# Mutating a nanobody against thioredoxin

Target, a thioredoxin from Betaproteobacteria: MAIGYKTMPPQPPDYGSGPAVLEFGVDWCSHCRGAQESIGQVLGGVAGLAHYRIEDGPGRPLGRAFKIKRWPTLVFLHDGREVERLVRPVGVEPIREALDKALHPPAADDKAAAAL

Starting nanobody: QVQLQESGGGLVQAGGSLRLSCAASGSISRFKYVGWYRQAPGKEREQVAGIAITGATQYADSVKGRFTISRDNDTVYLQMNSLKPEDTAVYYCAASDDDGTWPPDEMDYWGQGTQVTVSS

Co-folded model of the target and the binder:
């Protein structure tokens, strides 16, 4: 069964206000397939969470913009700003911790502002 | 232990074709991902095509429809058609034991490169 990574348009999508998760990968990557149970267990428990599965590869604009190097990579956003990322997460615990940061970001996020 | 060797480069007029080959000192079929990369003078190295052990292929938008990556048991090929002067570069074959690593600096094994020059 295909995971469902999709090509995205050249311009960045509107991630909306509040939490969002960008998952970069490709359907044929063994690491991506191996991570799906843990990702689904954590992210599937949040109703209405914006979760985008974005196909990456040569010349893919969003993967280039986020400097993705390995699959899967999960980028956690709040109000369109990155608050955490995970590269090849193992198990549910790191995904839960990252999701919590997207759901409940610090009142002043100096790290994210400095990175931008 | 593993050595990659490119061949098939050369000089060609715009609109022409070349076919590059990449062979390994062992078997190319052991690698989970093999890619073709290019570097023009003064430019960063970029991936133009890749092929996974499953047969799935990827292409940069700049070469899509003109270049075709393929493989047999011993060799990975890059068929380059409708060549343009902007395709002039040194072309590298690279391979990885990891099917989830994509940018050039993450590939495990590299060939020495073959020059492709496209004259107008």
């Amino acid at each position: 069964m295909a995971i469902g990574y999709k090509t995205m348009p050249p311009q960045p999508p509107d991630y909306g206000s509040g939490p969002a998760v960008l998952e970069f990968g490709v359907d044929w990557c063994s690491h991506c397939r191996g991570a799906q149970e843990s990702i689904g267990q954590v992210l599937g428990g949040v109703a209405g969470l914006a979760h985008y599965r974005i196909e990456d590869g040569p010349g893919r604009p969003l993967g280039r913009a986020f400097k993705i190097k390995r699959w899967p990579t999960l980028v956690f956003l709040h109000d369109g700003r990155e608050v955490e990322r995970l590269v090849r997460p193992v198990g549910v615990e790191p995904i839960r911790e990252a999701l919590d940061k997207a759901l409940h970001p610090p009142a002043a996020d100096d790290k994210a502002a400095a990175a931008l | 232990q593993v050595q990659l060797q490119e061949s098939g480069g050369g000089l060609v007029q715009a609109g022409g074709s070349l076919r590059l080959s990449c062979a390994a000192s062992g078997s190319i079929s052991r690698f989970k991902y093999v890619g073709w990369y290019r570097q023009a003078p003064g430019k960063e190295r970029e991936q133009v095509a890749g092929i996974a052990i499953t047969g799935a292929t990827q292409y940069a938008d700049s070469v899509k429809g003109r270049f075709t990556i393929s493989r047999d048991n011993d060799t990975v090929y890059l068929q380059m058609n409708s060549l343009k002067p902007e395709d002039t570069a040194v072309y590298y074959c690279a391979a990885s034991d990891d099917d989830g690593t994509w940018p050039p600096d993450e590939m495990d094994y590299w060939g020495q490169g073959t020059q492709v020059t496209v004259s107008s």

The target site combined a nonpolar patch (W28, P58 and W71), the polar S30 and H31, and a basic rim (R60, R64, K69, R70 and R88). The nanobody's CDR1 and CDR2 lay against target W28, while CDR3 ran from target S30 and H31 along the backbone of K69 to W71.

All structures and binding effects here were computed, not measured in a laboratory. Numbering is sequential along each chain, with no antibody scheme, and mutations are always in the binder.

## Q58M and P103Y

The Q58M, P103Y variant was predicted to bind more tightly than the start. In CDR2, methionine gave up glutamine's hydrogen bond to the target D56 backbone and lay against target W28 and W71, a natural setting for a flexible, nonpolar side chain. In CDR3, tyrosine kept proline's contact with target K69 and added a hydrogen bond to R64. Either could explain the gain, and both were carried forward.

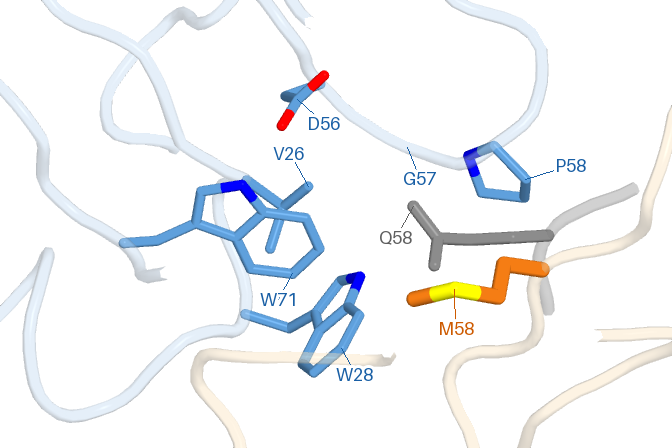
Q58M near target W28, D56, P58 and W71, with the old side chain gray, the new one orange and target residues blue. Here and below, any dashes link polar atoms that lie close in one sampled model; a bond that most other predictions lack is treated as absent in the text.

## R30D and D98N

R30D with D98N was inferior by the score to the best design so far. Binder position 30, in CDR1, had no lasting target contact either way. In CDR3, asparagine still hydrogen-bonded to target H31, but the salt bridge to R88 became a neutral hydrogen bond. The cost could not be assigned to either mutation, and the pair was dropped.

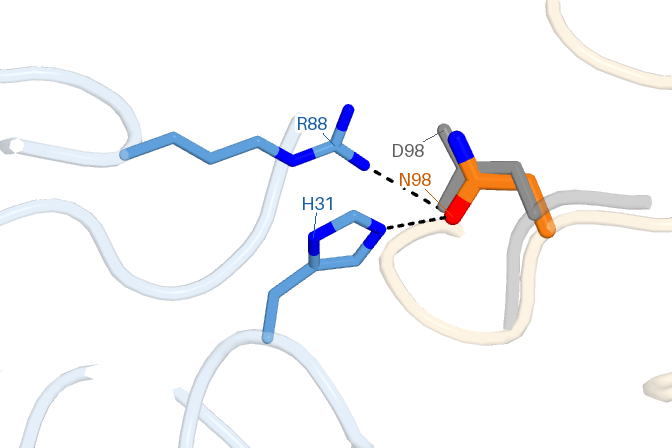
D98N beside target H31 and R88.

## T54E and E106S

Combining T54E and E106S left predicted binding about the same, and neither was kept. The new CDR2 glutamate formed a salt bridge with target R33. In CDR3, serine reduced the salt bridge with target R70 to a hydrogen bond, and binder D105 lost its pairing with target K69. The gain and losses may have cancelled.

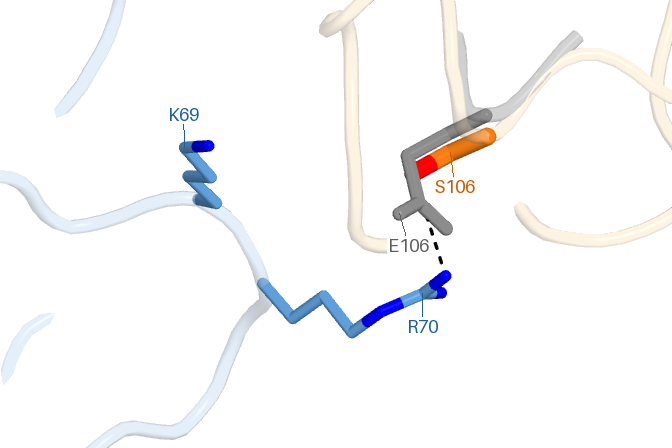
E106S beside target K69 and R70.

## A56F and G100V

With A56F and G100V, the nanobody was far less likely to bind, by the model, and both were discarded. Binder A56 had rested on target W28, while the G100 backbone hydrogen-bonded to target W71 and R88. The variant could not be placed reliably, so crowding by either larger side chain is only an inference.

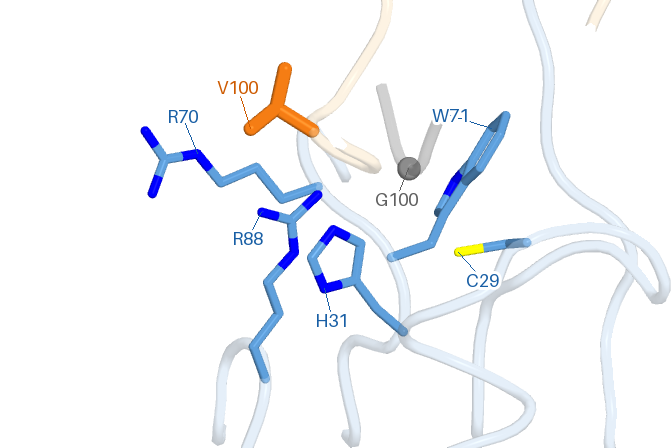
G100V laid onto the earlier design's pose, among target H31, R70, W71 and R88.

## D98G and D99N

The D98G, D99N variant was far inferior by the score and was set aside. Binder D98 had engaged target H31 and R88, and binder D99 had hydrogen-bonded to both the backbone and side chain of target S30. No dependable complex emerged. Removing both carboxylates plausibly loosened this end of CDR3.

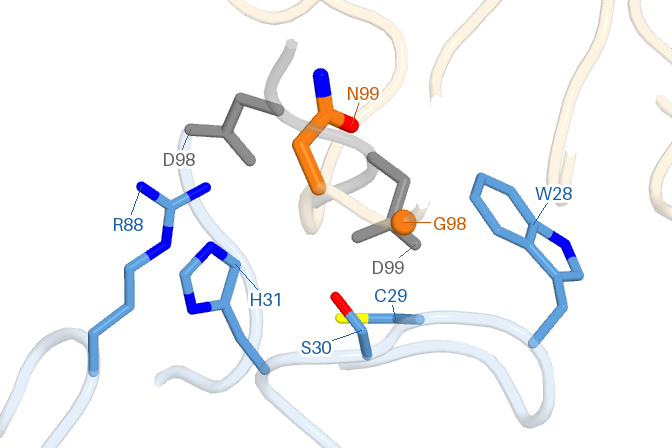
D98G and D99N near target S30, H31 and R88.

## Y59P and T101S

Y59P together with T101S was superior by the score and became the best design so far. In CDR2, tyrosine had only grazed target P58, and proline made no persistent contact. In CDR3, serine preserved threonine's hydrogen bond to the target K69 backbone and also settled against R70. Binder Y33 and D99 picked up contact with target W28, suggesting a small reseating of the loops.

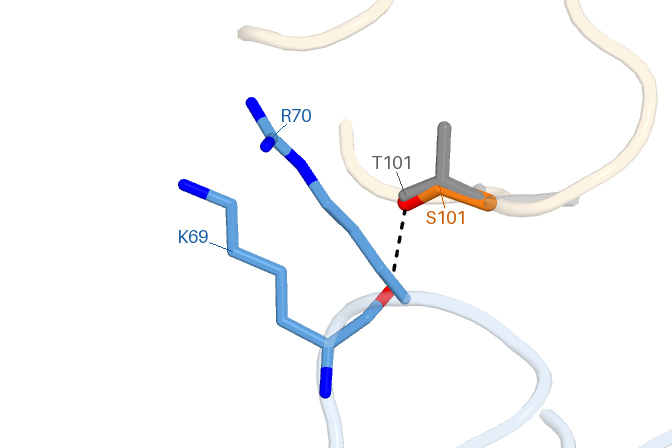
T101S beside target K69 and R70.

## K32R and E106D

The K32R, E106D variant was about as likely to bind, by the model, and was not adopted. In CDR1, lysine had brushed target S30, whereas arginine sat near the similarly charged target R33. The shorter acid at binder position 106 held target R70 but lost K69, as did binder D105. These contacts looked poorer and did not explain the unchanged outcome.

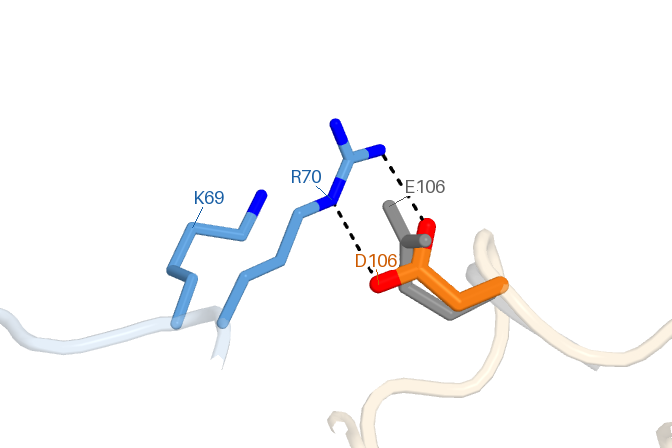
E106D beside target K69 and R70.

## G100E and Y103R

G100E plus Y103R was predicted to bind far more weakly and was rejected. There was no trustworthy pose to inspect. Glutamate may have disturbed the close backbone approach to target W71, while arginine replaced a ring lying on target K69 with a potentially repulsive charge.

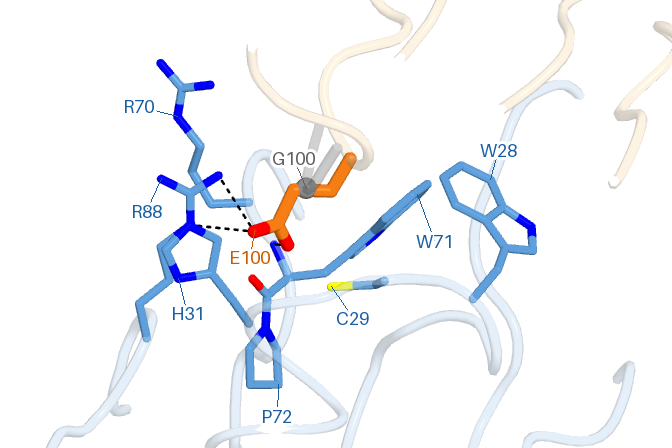
G100E among target H31, R70, W71 and R88.

## D98Y and G100W

Introducing D98Y and G100W gave a far inferior variant by the score, which went no further. Tryptophan retained the backbone hydrogen bond with target W71 and lay against H31, R70 and R88, but lost glycine's backbone bond to R88. Tyrosine abandoned the aspartate's links to target H31 and R88. The added packing apparently could not repay these polar losses.

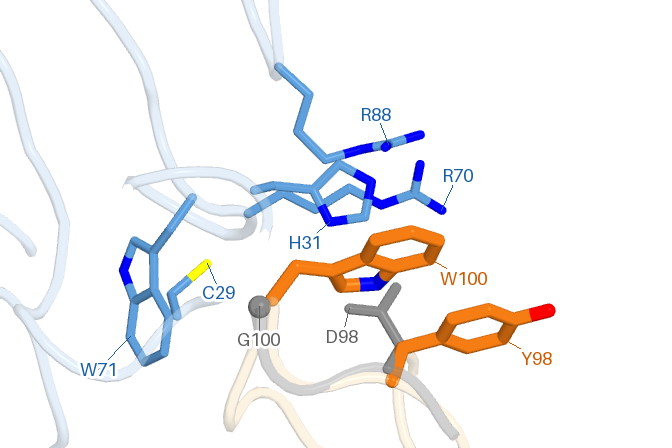
D98Y and G100W near target H31, R70, W71 and R88.

## D99S and S101Q

D99S and S101Q made binding far less likely, by the model, and neither was retained. Binder D99 had fitted against target W28, C29 and S30, and binder S101 had bonded to the target K69 backbone. With no reliable structure, one can only suggest that serine was a poor substitute for the carboxylate, or that glutamine was too long.

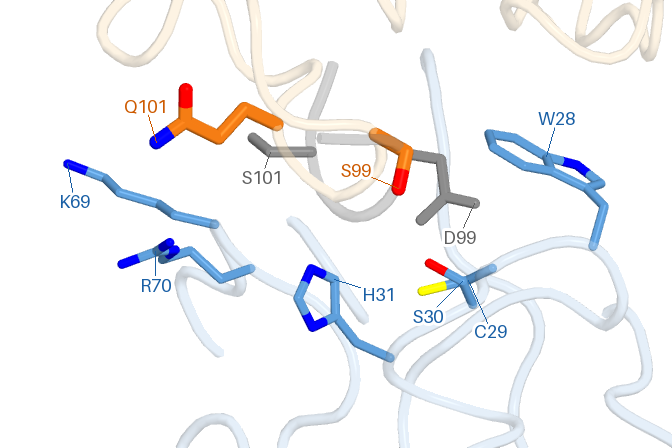
D99S and S101Q near target S30, K69 and R70.

## G100I and D105Y

The G100I, D105Y variant was predicted to bind much more weakly and was dropped. Its placement was uncertain. Tyrosine removed the charge that had paired with target K69, and isoleucine, branched near the backbone like valine, may have hindered the approach to target W71.

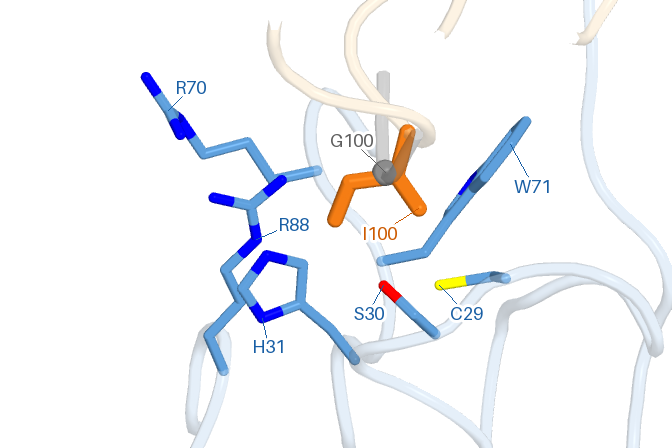
G100I among target H31, R70, W71 and R88.

## D98E and G100Y

D98E with G100Y was roughly level by the score, so the best design so far stood. Glutamate kept the hydrogen bond to target H31 but lost the R88 salt bridge. Tyrosine behaved like the earlier tryptophan, preserving the backbone bond with target W71 while covering H31, R70 and R88. Glycine was therefore replaceable. The surviving bond to target H31 may partly explain why this pair fared better than D98Y with G100W.

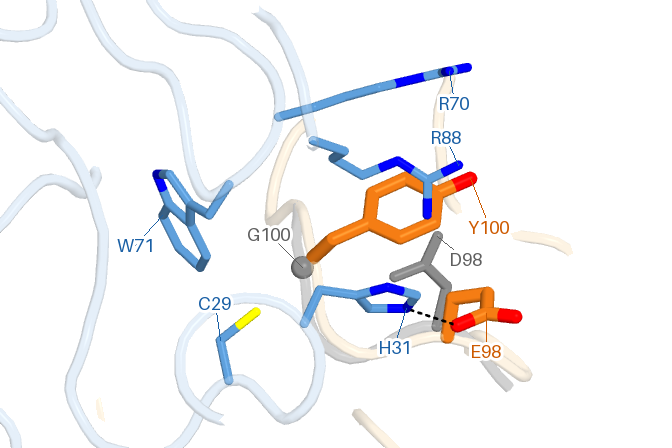
D98E and G100Y near target H31, R70, W71 and R88.

## M58T and S101E

Pairing M58T with S101E proved far inferior by the score, and both were discarded. Methionine had nestled against target P58 and W71, whereas the shorter threonine only skimmed W28 and P58. Glutamate gained salt bridges with target R70 and R88 but lost serine's bond to the K69 backbone. Complementary charge seemingly could not replace close fit.

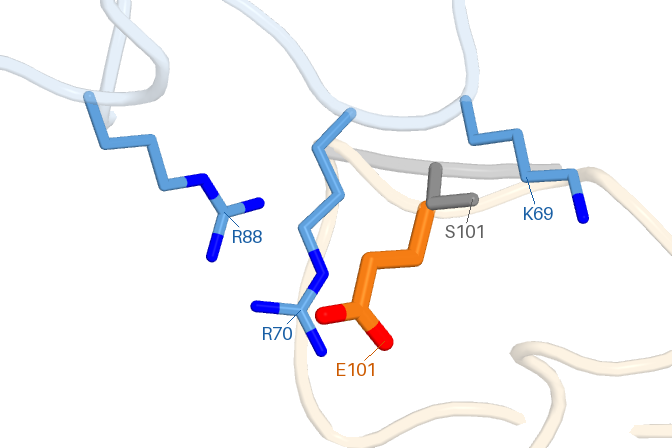
S101E beside target K69, R70 and R88.

## D99A and Y103W

The D99A, Y103W variant was much less likely to bind, by the model, and was not kept. Alanine still touched target W28 but lost C29 and the hydrogen bonds to S30, and binder D98 lost its salt bridge to target R88. Tryptophan stayed on target K69 and added a bond to the I68 backbone, making alanine the likelier cause.

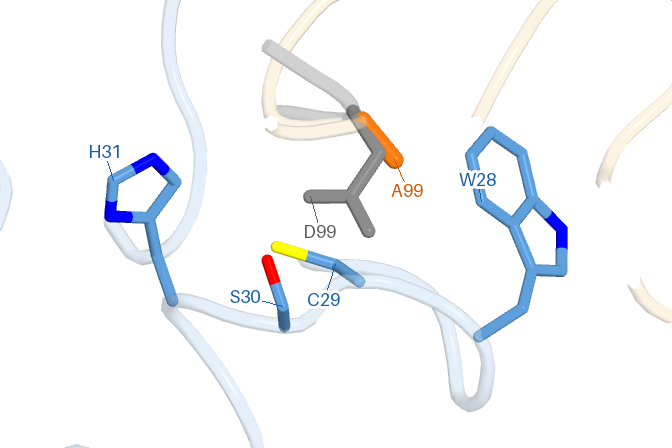
D99A beside target W28, C29, S30 and H31.

## D98N and W102Y

With D98N and W102Y, the nanobody was predicted to bind more tightly, and both were carried forward. In CDR3, tyrosine kept tryptophan's packing against target G57, P58 and W71, and its hydroxyl group suited a new hydrogen bond to R64. Asparagine hydrogen-bonded to target H31 and R88, giving up the salt bridge, while binder Y103 gained a bond to the target I68 backbone. D98N had lost ground alongside R30D, which points toward W102Y, although neither mutation was tested alone.

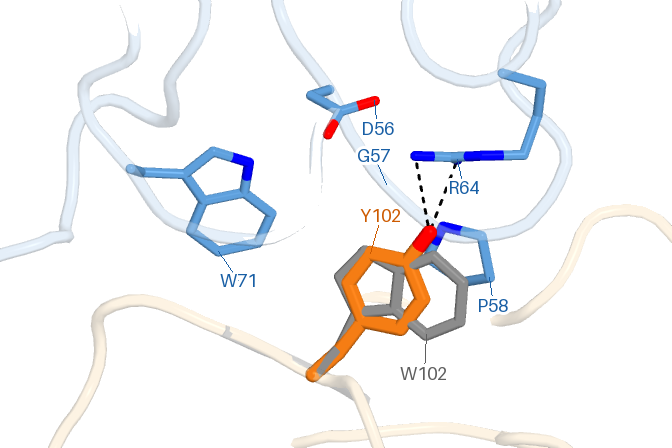
W102Y among target G57, P58, R64 and W71.

## D99Y and Y102S

D99Y combined with Y102S was far inferior by the score and was rejected. No convincing pose was found. A bulky ring replaced the carboxylate facing target S30, and serine removed the ring covering target G57, P58 and W71. Either could have unseated CDR3.

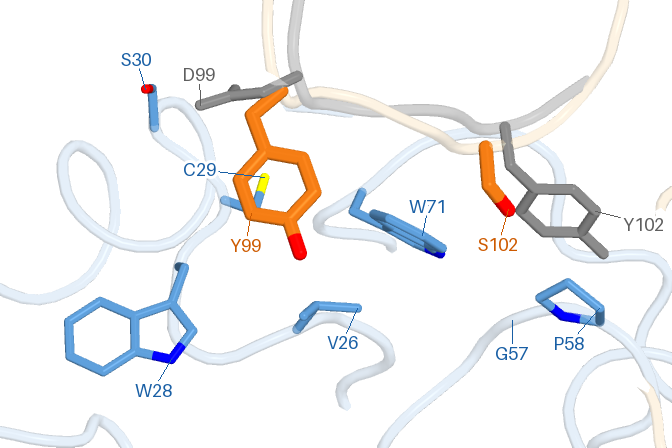
D99Y and Y102S near target S30, G57, P58 and W71.

## Y33Q and D105N

The Y33Q, D105N variant was predicted to bind more weakly and was not adopted. In CDR1, glutamine scarcely reached target W28, where tyrosine had packed, and in CDR3 asparagine lost the salt bridge to target K69. Binder D61, in the framework, gained contacts with target P58 and R60, apparently without making up the difference.

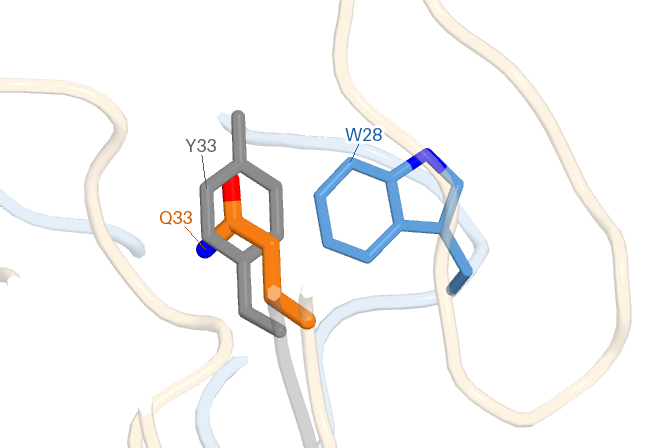
Y33Q beside target W28.

## What this target wants

The best design overall carried Q58M, Y59P, D98N, T101S, W102Y and P103Y. It was far superior to the start by the score, with a confidently predicted interface.

Its sequence: QVQLQESGGGLVQAGGSLRLSCAASGSISRFKYVGWYRQAPGKEREQVAGIAITGATMPADSVKGRFTISRDNDTVYLQMNSLKPEDTAVYYCAASDNDGSYYPDEMDYWGQGTQVTVSS

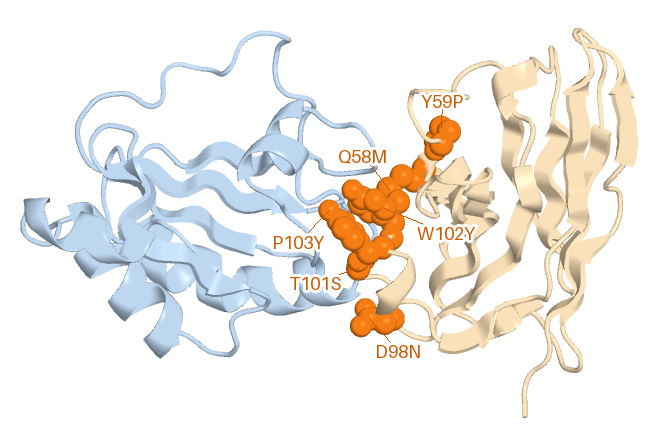
The final complex, with the target pale blue, the binder pale orange and the mutated side chains as orange spheres.

The predictions favor nonpolar cover for target W28, P58 and W71, supplied by binder Y33, A52, A56, M58 and an aromatic residue at 102, where tyrosine also bonded to target R64. Along CDR3, they favor a hydrogen-bond partner for target H31 at 98, aspartate at 99 facing target S30, and a small hydroxyl side chain at 101 for the target K69 backbone. Binder position 100 should preserve its backbone bond with target W71, with glycine the safest choice and tyrosine tolerated alongside D98E. A tyrosine at 103 and acids at 105 and 106 suited target K69 and R70, though some of those salt bridges were dispensable.

The predictions argue against replacing binder D99, putting valine or isoleucine at 100, lengthening 101, or trading packing and backbone hydrogen bonds for extra charge. Because the mutations came in pairs, each of these preferences remains an inference.